# Remodelling a minibinder on a helical face of a *Pantoea* plasmid stabilization protein

A tyrosine stands out on the helical face that this minibinder covers. It is a broad aromatic side chain with leucines nearby and charged residues further out, so it offers a binder both a greasy surface and a polar rim. The target is a plasmid stabilization system protein from an unclassified *Pantoea*, and the sequence shown may be only one domain of it. The structures and binding effects described here were all calculated; none was measured.

Target sequence: MHKISRQALKDINLLYNRFLSQFCPDQARKILKEIEECIDLISCFPETGKDCCHLMKGLRQYSYRGCVFYYRLHKKHVYIIRMLDGESEHNLSGKSEQ

Starting 85-residue binder: QFEEELEKIAAALRGATTREEILRIIYQLLALFESAMAQAKKSGEQDDEDDEDEIDIDVLKEILRLASIAFKLLEELEKKEKKKQ

The tyrosine is target Tyr16. In the starting model, binder helix 2 ran past it and past target Leu9, Asn13 and Leu20. Binder helix 3 covered Leu9 and Ile39 at one end and Pro25 and Arg29 at the other. Between the helices, a short binder strand paired with the target's N-terminal strand near Ile4. This design was the first reference.

## 1. Tyr27Glu, Leu60Asn and Lys61Ala

This triple mutant was predicted to bind far more weakly, so the starting design remained the reference. In helix 2, Tyr27 had rested against target Leu20. In helix 3, Leu60 had sat among Ile4, Leu9 and Ile39, while Lys61 formed a salt bridge with Asp40. The model found no trustworthy placement for the mutant, so its new contacts cannot be read. The likely problem was polarity, with a charge and an amide replacing side chains that faced hydrophobic residues.

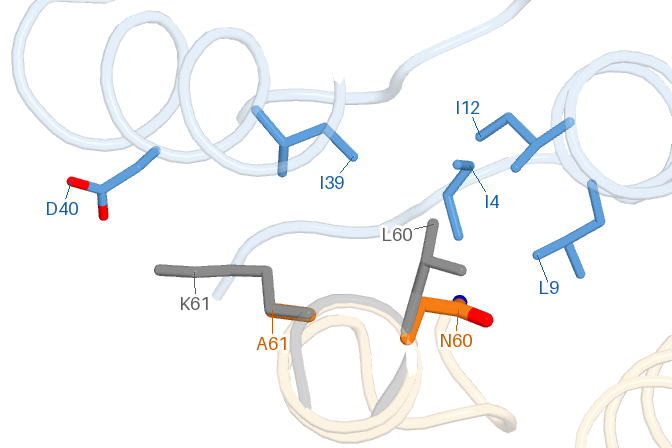
Leu60Asn and Lys61Ala near target Ile4, Leu9, Ile12, Ile39 and Asp40, with old side chains in gray, new ones in orange and target residues in blue. These views use one predicted model apiece and draw its polar contacts as dashes; a bond that most other predictions lack is treated as absent in the text.

## 2. Ile26Val, Leu30Ile and Ser68Gln

Predicted binding was essentially unchanged, and the reference stayed in place. Val26, in helix 2, lost the backbone hydrogen bond to target Tyr16 but touched both Tyr16 and Leu20. Ile30 kept Tyr16 and gave up Asn17. In helix 3, Gln68 settled against Leu32 and Lys33 and hydrogen-bonded to Glu36, where the serine had made only marginal contact. Neighboring Leu64 and Arg65 each lost a contact, so gains and losses may simply have balanced.

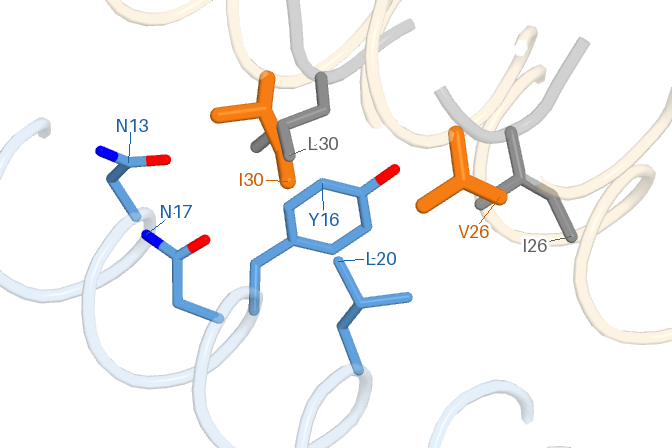
Ile26Val and Leu30Ile beside target Asn13, Tyr16, Asn17 and Leu20.

## 3. Leu30Ile and Met37His

This mutant was less likely to bind, by the model, and the reference was kept. Both positions lie in helix 2. Leu30 had covered target Tyr16 and Asn17; Met37 had reached Leu9, Lys10 and Asn13, with a backbone hydrogen bond to Arg6. No reliable pose emerged for the pair. Leu30Ile had also been present in the neutral second mutant, which points suspicion at histidine, perhaps because it is more polar than methionine, but the two were not separated.

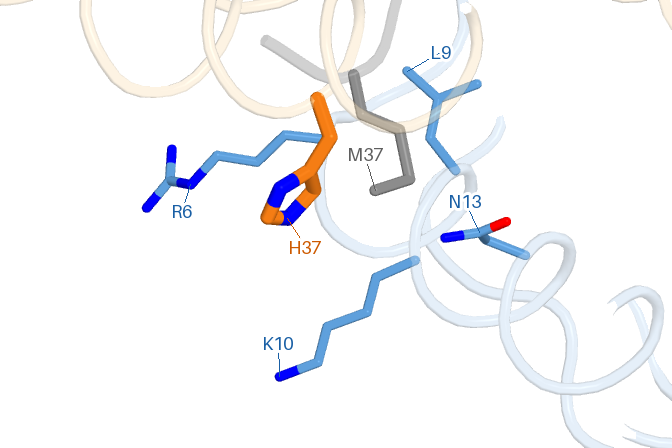
Met37His near target Arg6, Leu9, Lys10 and Asn13.

## 4. Asp51Glu, Leu64Ile and Glu75Ile

The model predicted a gain in binding, and this mutant became the new reference. Glu75, near the end of helix 3, had formed a salt bridge with target Arg29 while sitting close to the like-charged Asp26. Ile75 gave up the salt bridge but lay against Pro25, Asp26 and Arg29. Ile64 exchanged a contact with Ile35 for one with Leu32, and loop residue 51 had little contact either way. Relief of the repulsion at Asp26 may have helped, though the mutations were not tested singly.

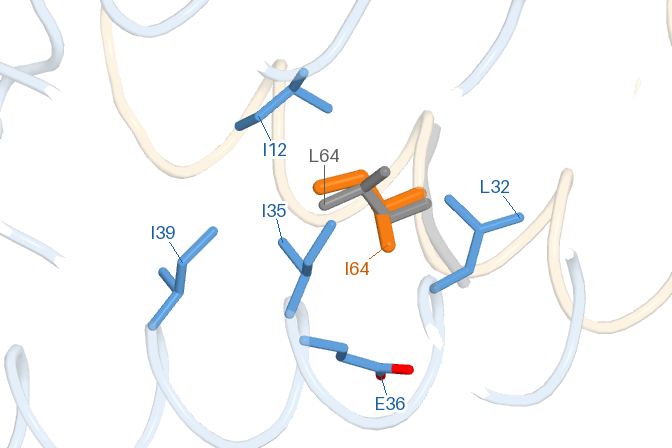
Leu64Ile near target Ile12, Leu32, Ile35, Glu36 and Ile39.

## 5. Ala36Gln, Asp53Gln and Leu60Met

No real change in binding was predicted, so the reference held. In helix 3, Met60 kept target Ile4 and Leu9 but lost Ile39. Gln36, in helix 2, and Gln53, in the loop, made no steady contact; the residues they replaced had made only marginal ones. Elsewhere, Lys61 gained Asp40 and Ile64 gained Ile12, while Ser68 lost Lys33. Methionine is still hydrophobic, which may be why this site tolerated it.

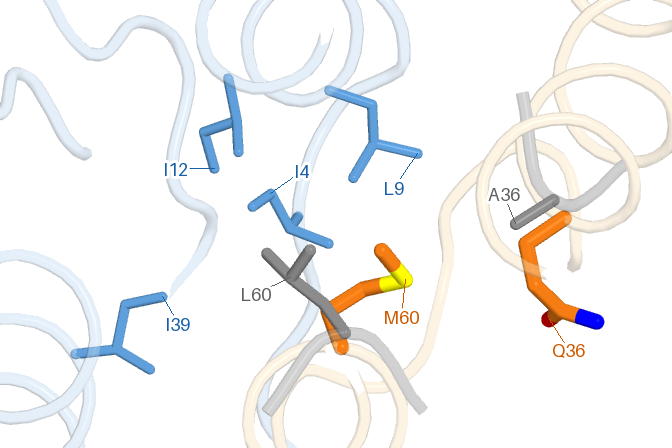
Ala36Gln and Leu60Met near target Ile4, Leu9, Ile12 and Ile39.

## 6. Lys42Tyr, Ile64Thr and Phe71Tyr

A large loss of binding was predicted, and the reference was unchanged. In helix 3, Phe71 had filled a pocket formed by target Tyr16, Leu20, Pro25, Ala28, Arg29 and Leu32. Ile64 had lain against Leu32 and Glu36, while Lys42, in helix 2, only grazed Arg6. The mutant had no dependable pose. Two of the mutations added a hydroxyl group at a largely hydrophobic contact, a plausible cost, but the share of each is unknown.

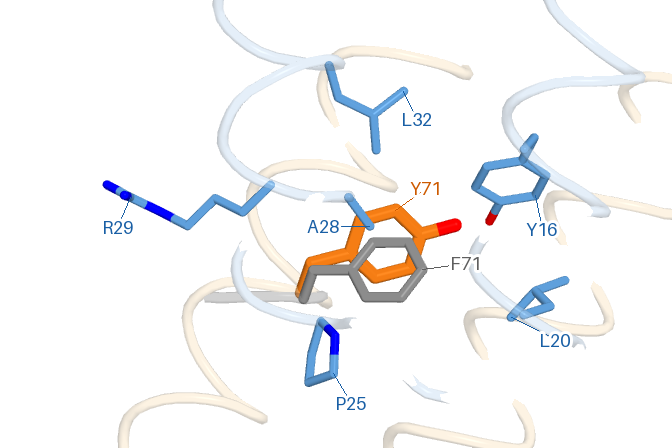
Phe71Tyr, modelled on the earlier pose, near target Tyr16, Leu20, Pro25, Ala28, Arg29 and Leu32.

## 7. Met37Ile and Leu60Phe

Predicted binding was stronger, and this mutant became the reference. Phe60, in helix 3, kept target Ile4, Leu9 and Ile39 and added Ile12, probably because its ring is larger. Ile37, in helix 2, held the same three neighbors as methionine: Leu9, Lys10 and Asn13. Away from the mutations, loop residue Asp53 gained a salt bridge with Arg6. The pair was tested together, so the gain cannot be assigned to the phenylalanine alone.

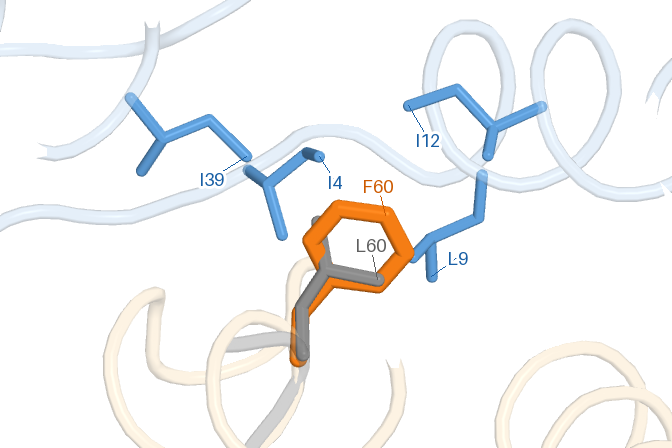
Leu60Phe near target Ile4, Leu9, Ile12 and Ile39.

## 8. Ile26Leu, Asp56Thr and Ile57Leu

These mutations together were predicted to strengthen binding, and the mutant replaced the reference. Leu26, in helix 2, kept its backbone hydrogen bond to target Tyr16 and added side-chain contact with Tyr16 and Leu20. Thr56, in the strand, met Met1, where the aspartate had only brushed His2 and Lys3. Leu57, at the start of helix 3, kept every contact of the isoleucine. The salt bridge from Asp53 to Arg6 disappeared, so the improvement did not depend on it. Extra hydrophobic contact at position 26 is one possible source.

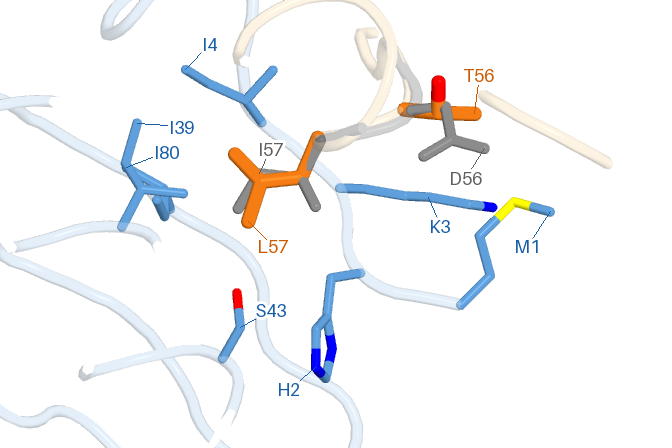
Asp56Thr and Ile57Leu near target Met1, His2, Lys3, Ile4, Ile39, Ser43 and Ile80.

## 9. Phe33Tyr and Ile55Val

The pair was predicted to weaken binding, and the reference stayed. Tyr33, in helix 2, kept target Leu9, Ile12 and Asn13, and its side chain gained a hydrogen bond to the backbone of Leu9. Val55, in the strand, kept Leu9 but lost both its side-chain contact and its backbone pairing with Ile4. Valine's smaller size may explain part of the loss. The new tyrosine hydrogen bond, in any case, did not compensate.

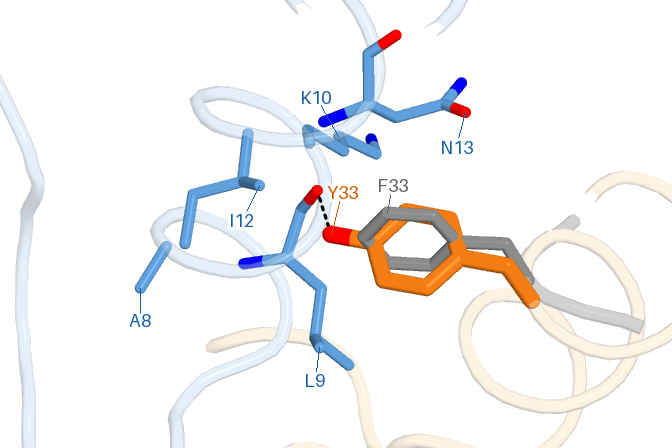
Phe33Tyr near target Ala8, Leu9, Lys10, Ile12 and Asn13.

## 10. Glu34Lys, Ile64Met and Ala67Arg

This mutant was far less likely to bind, by the model, and the reference did not change. In helix 2, Glu34 had only skimmed target Asn13 and Asn17. In helix 3, Ile64 had touched Leu32, Ile35 and Glu36, and little Ala67 had lain against Tyr16. No convincing pose came back. Putting a long, charged arginine in place of alanine beside Tyr16 probably caused crowding, although the other two mutations may have contributed.

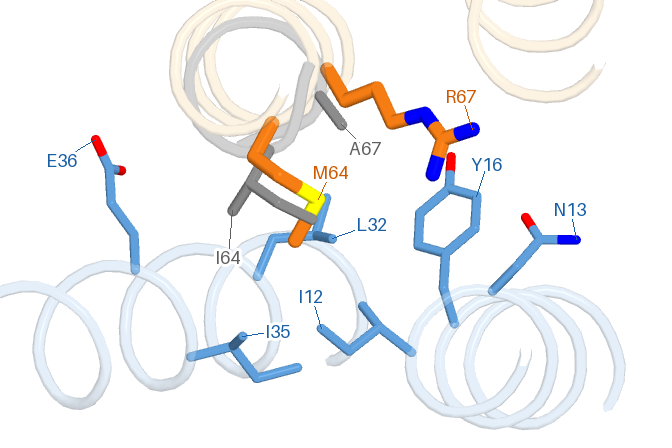
Ile64Met and Ala67Arg near target Ile12, Asn13, Tyr16, Leu32, Ile35 and Glu36.

## 11. Leu29Ile

This single mutation was predicted to stabilize the complex, and it was carried into the new reference. Leu29, in helix 2, had made only slight contact with target Tyr16, whereas Ile29 lay firmly against it. Ala36 also gained Leu9, while Leu26 and Ala67 lost their side-chain contacts with Tyr16. The predicted gain belongs to this mutation alone. The two side chains are equal in size and both hydrophobic, so shape, not greasiness, presumably made the difference.

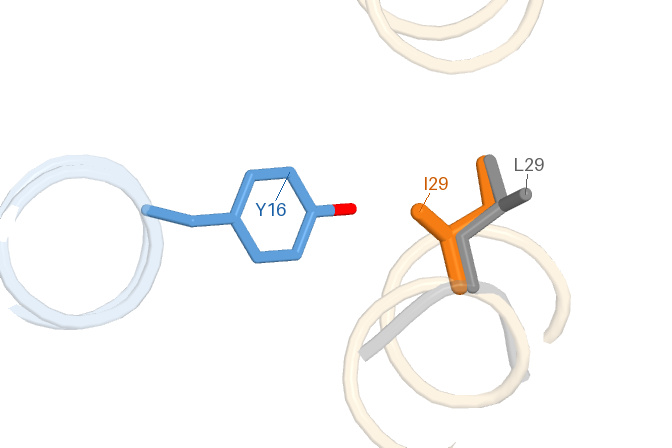
Leu29Ile beside target Tyr16.

## 12. Arg19Lys, Ala36Gly, Ala40Glu and Glu54Pro

The four mutations together brought a predicted loss of binding, leaving the reference as it was. In helix 2, Arg19 had touched target Phe23, Ala36 had met Leu9, and Ala40 had met Arg6; each contact faded or vanished. In the strand, Pro54 lost the contact and salt bridge that Glu54 had made with Lys3. Neighboring Ile55 also lost its backbone pairing with Ile4. The result probably reflects several small losses, with no single culprit identified.

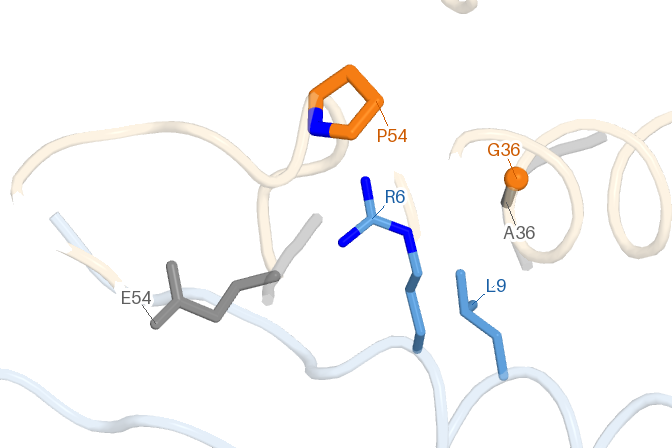
Ala36Gly and Glu54Pro near target Arg6 and Leu9, with the earlier binder overlaid on the new pose.

## 13. Tyr27His, Glu54His and Ile55Ala

Weaker binding was predicted, and the reference was retained. His27, in helix 2, made only a glancing contact with target Leu20. In the strand, His54 lost Lys3, and Ala55 lost Leu9 along with both its side-chain contact and its backbone pairing with Ile4. Alanine is probably too small to replace isoleucine here, in keeping with the weaker mutant that carried Val55. Even so, neither test isolated position 55.

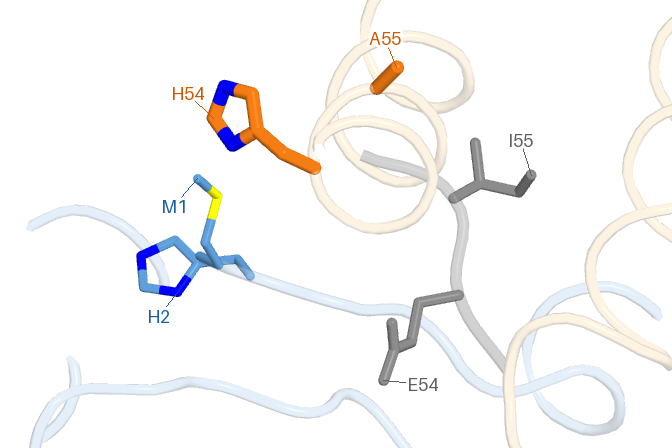
Glu54His and Ile55Ala near target Met1 and His2, with the earlier binder overlaid on the new pose.

## 14. Glu34Gln, Glu54Ser, Thr56Glu and Ser68Ile

This combination was predicted to strengthen binding and became the new reference. Ile68, in helix 3, reached target Leu32, Lys33 and Glu36, where the serine had touched only Lys33. In the strand, Ser54 gave up the salt bridge with Lys3 but still contacted Lys3 and added Tyr79; Glu56 stayed against Met1. Gln34 remained marginal. Ile64 lost its firmer contacts with Leu32, Ile35 and Glu36. The larger hydrophobic side chain at position 68 may have helped, but four mutations share the credit.

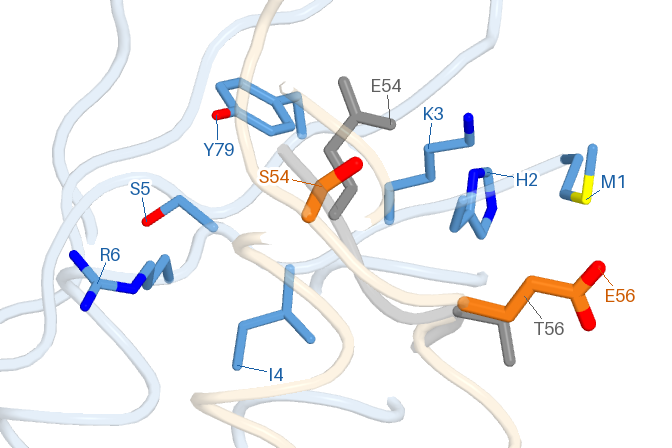
Glu54Ser and Thr56Glu near target Met1, His2, Lys3, Ile4, Ser5, Arg6 and Tyr79.

## 15. Lys8Arg and Glu78Gln

Binding was predicted to stay about the same, and the reference was kept. Residue 8, in helix 1, made no steady contact with the target as either lysine or arginine. Residue 78, near the end of helix 3, only skimmed target Phe23 and Pro25 before and after the change. With so little contact at either site, a flat result is unsurprising.

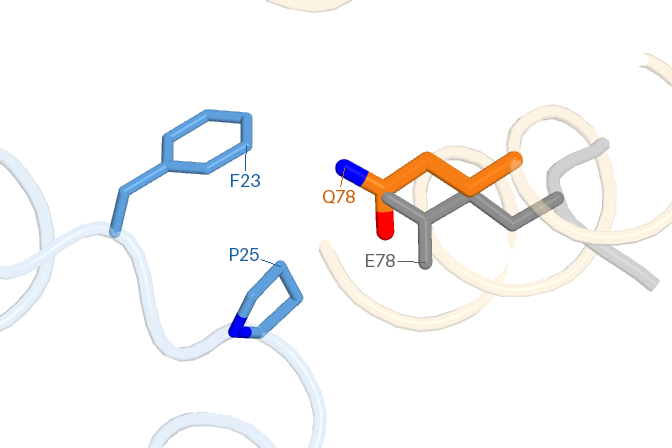
Glu78Gln near target Phe23 and Pro25.

## 16. Thr17Lys, Ile64Leu and Lys72Asp

The model saw no meaningful difference, so the reference remained. Asp72, in helix 3, formed a salt bridge with target Arg29, as its opposite charge allows, where the lysine had merely lain alongside. Leu64 made firmer contact with Leu32, Ile35 and Glu36. Residue 17, in a loop, stayed clear of the target. The contacts improved on paper, yet they do not explain why binding failed to follow.

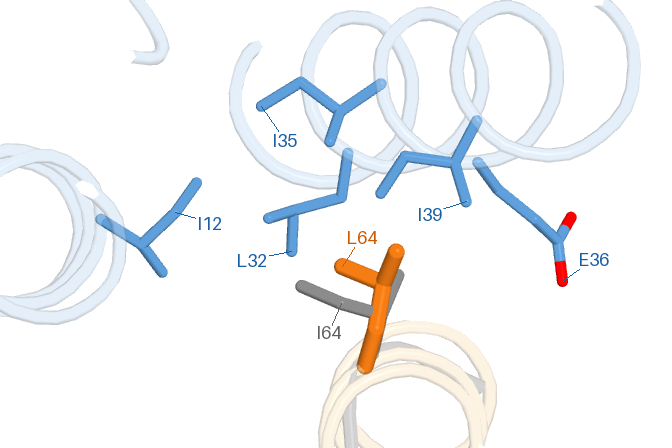
Ile64Leu near target Ile12, Leu32, Ile35, Glu36 and Ile39.

## 17. Glu5Ser, Gln34Glu, Ala36Leu and Glu52Gly

This mutant was predicted to destabilize the complex, and the reference stood. Loop residue Glu52 had formed a salt bridge with target Arg72 and a hydrogen bond to Tyr79; Gly52 kept neither. In helix 2, Leu36 touched Leu9 less firmly than alanine had, and Glu34 remained marginal. Residue 5, in helix 1, had no steady contact at all. Loss of the charged side chain at position 52 is the likeliest cause, though it was not tested alone.

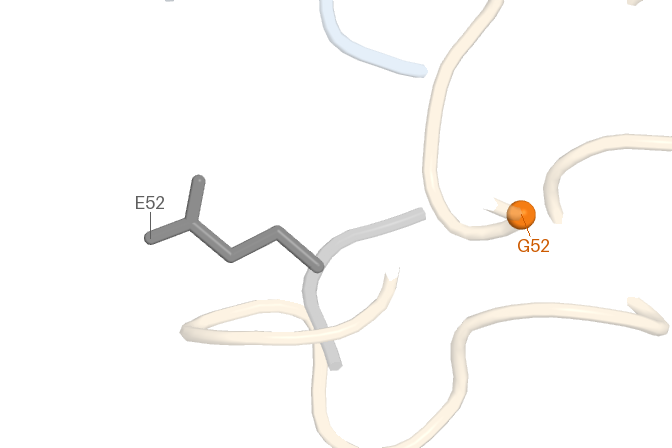
Glu52Gly, with the earlier binder overlaid on the new pose and no target residue close enough to be drawn.

## 18. Ile64Leu

On its own, this mutation left predicted binding about where it was, and the reference was not replaced. Ile64, in helix 3, had only grazed target Ile12, Leu32 and Glu36; Leu64 made fuller contact with Leu32, Ile35 and Glu36. The extra contact brought no predicted benefit, and the contacts do not show why. Both side chains are hydrophobic and equal in size, so the site may simply accept either.

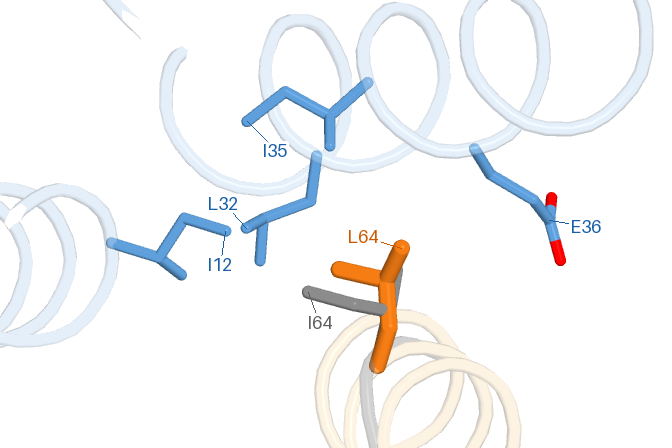
Ile64Leu near target Ile12, Leu32, Ile35 and Glu36.

## The final design and what this target wants

The best design overall was the mutant that introduced Gln34, Ser54, Glu56 and Ile68. Its predicted binding was far stronger than that of the starting design.

Final sequence: QFEEELEKIAAALRGATTREEILRILYQILALFQSAIAQAKKSGEQDDEDEEDSIELDVFKEIIRLAIIAFKLLIELEKKEKKKQ

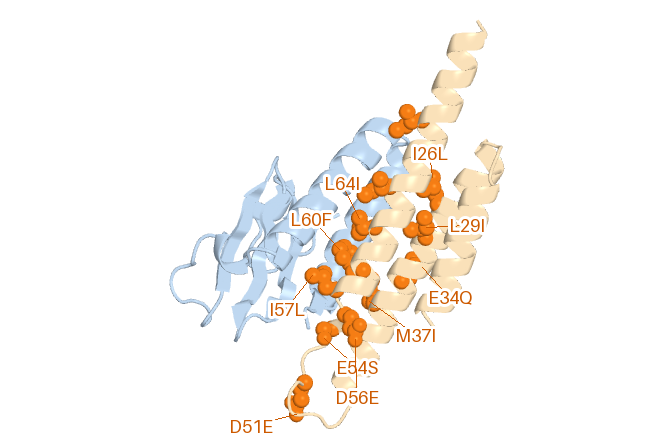
The whole final complex, with the target in pale blue, the binder in pale orange and the side chains that differ from the start as orange spheres.

The predictions favored a hydrophobic core spread over two binder helices. In helix 2, Leu26, Ile29 and Leu30 served target Tyr16 and Leu20, and Ile37 covered Leu9. Only Ile29 was shown to help by itself. In helix 3, Phe60 suited Ile4, Leu9, Ile12 and Ile39, while Phe71 filled the pocket around Pro25 and Leu32. Ile68 and Ile75 extended that surface over the aliphatic parts of charged neighbors. Position 64 accepted isoleucine or leucine equally.

Between the helices, the predictions favored Ile55 in the strand, since both smaller replacements came in weaker mutants. At the polar edge they favored Glu52 facing Arg72 and Tyr79, and Lys61 facing Asp40, though each was lost only alongside other mutations. Position 54 did not need its salt bridge, since serine appeared in a stronger mutant.

The predictions advised against polar or charged side chains at positions 27 and 60, an added hydroxyl at 71, and bulk at 67 beside Tyr16. Position 36 seemed best left as alanine, since glycine and leucine both came in weaker mutants and glutamine brought no gain. Most of these warnings rest on combined mutations, so they are leads for single-mutation tests. Added contacts alone were also a poor guide, as position 64 showed.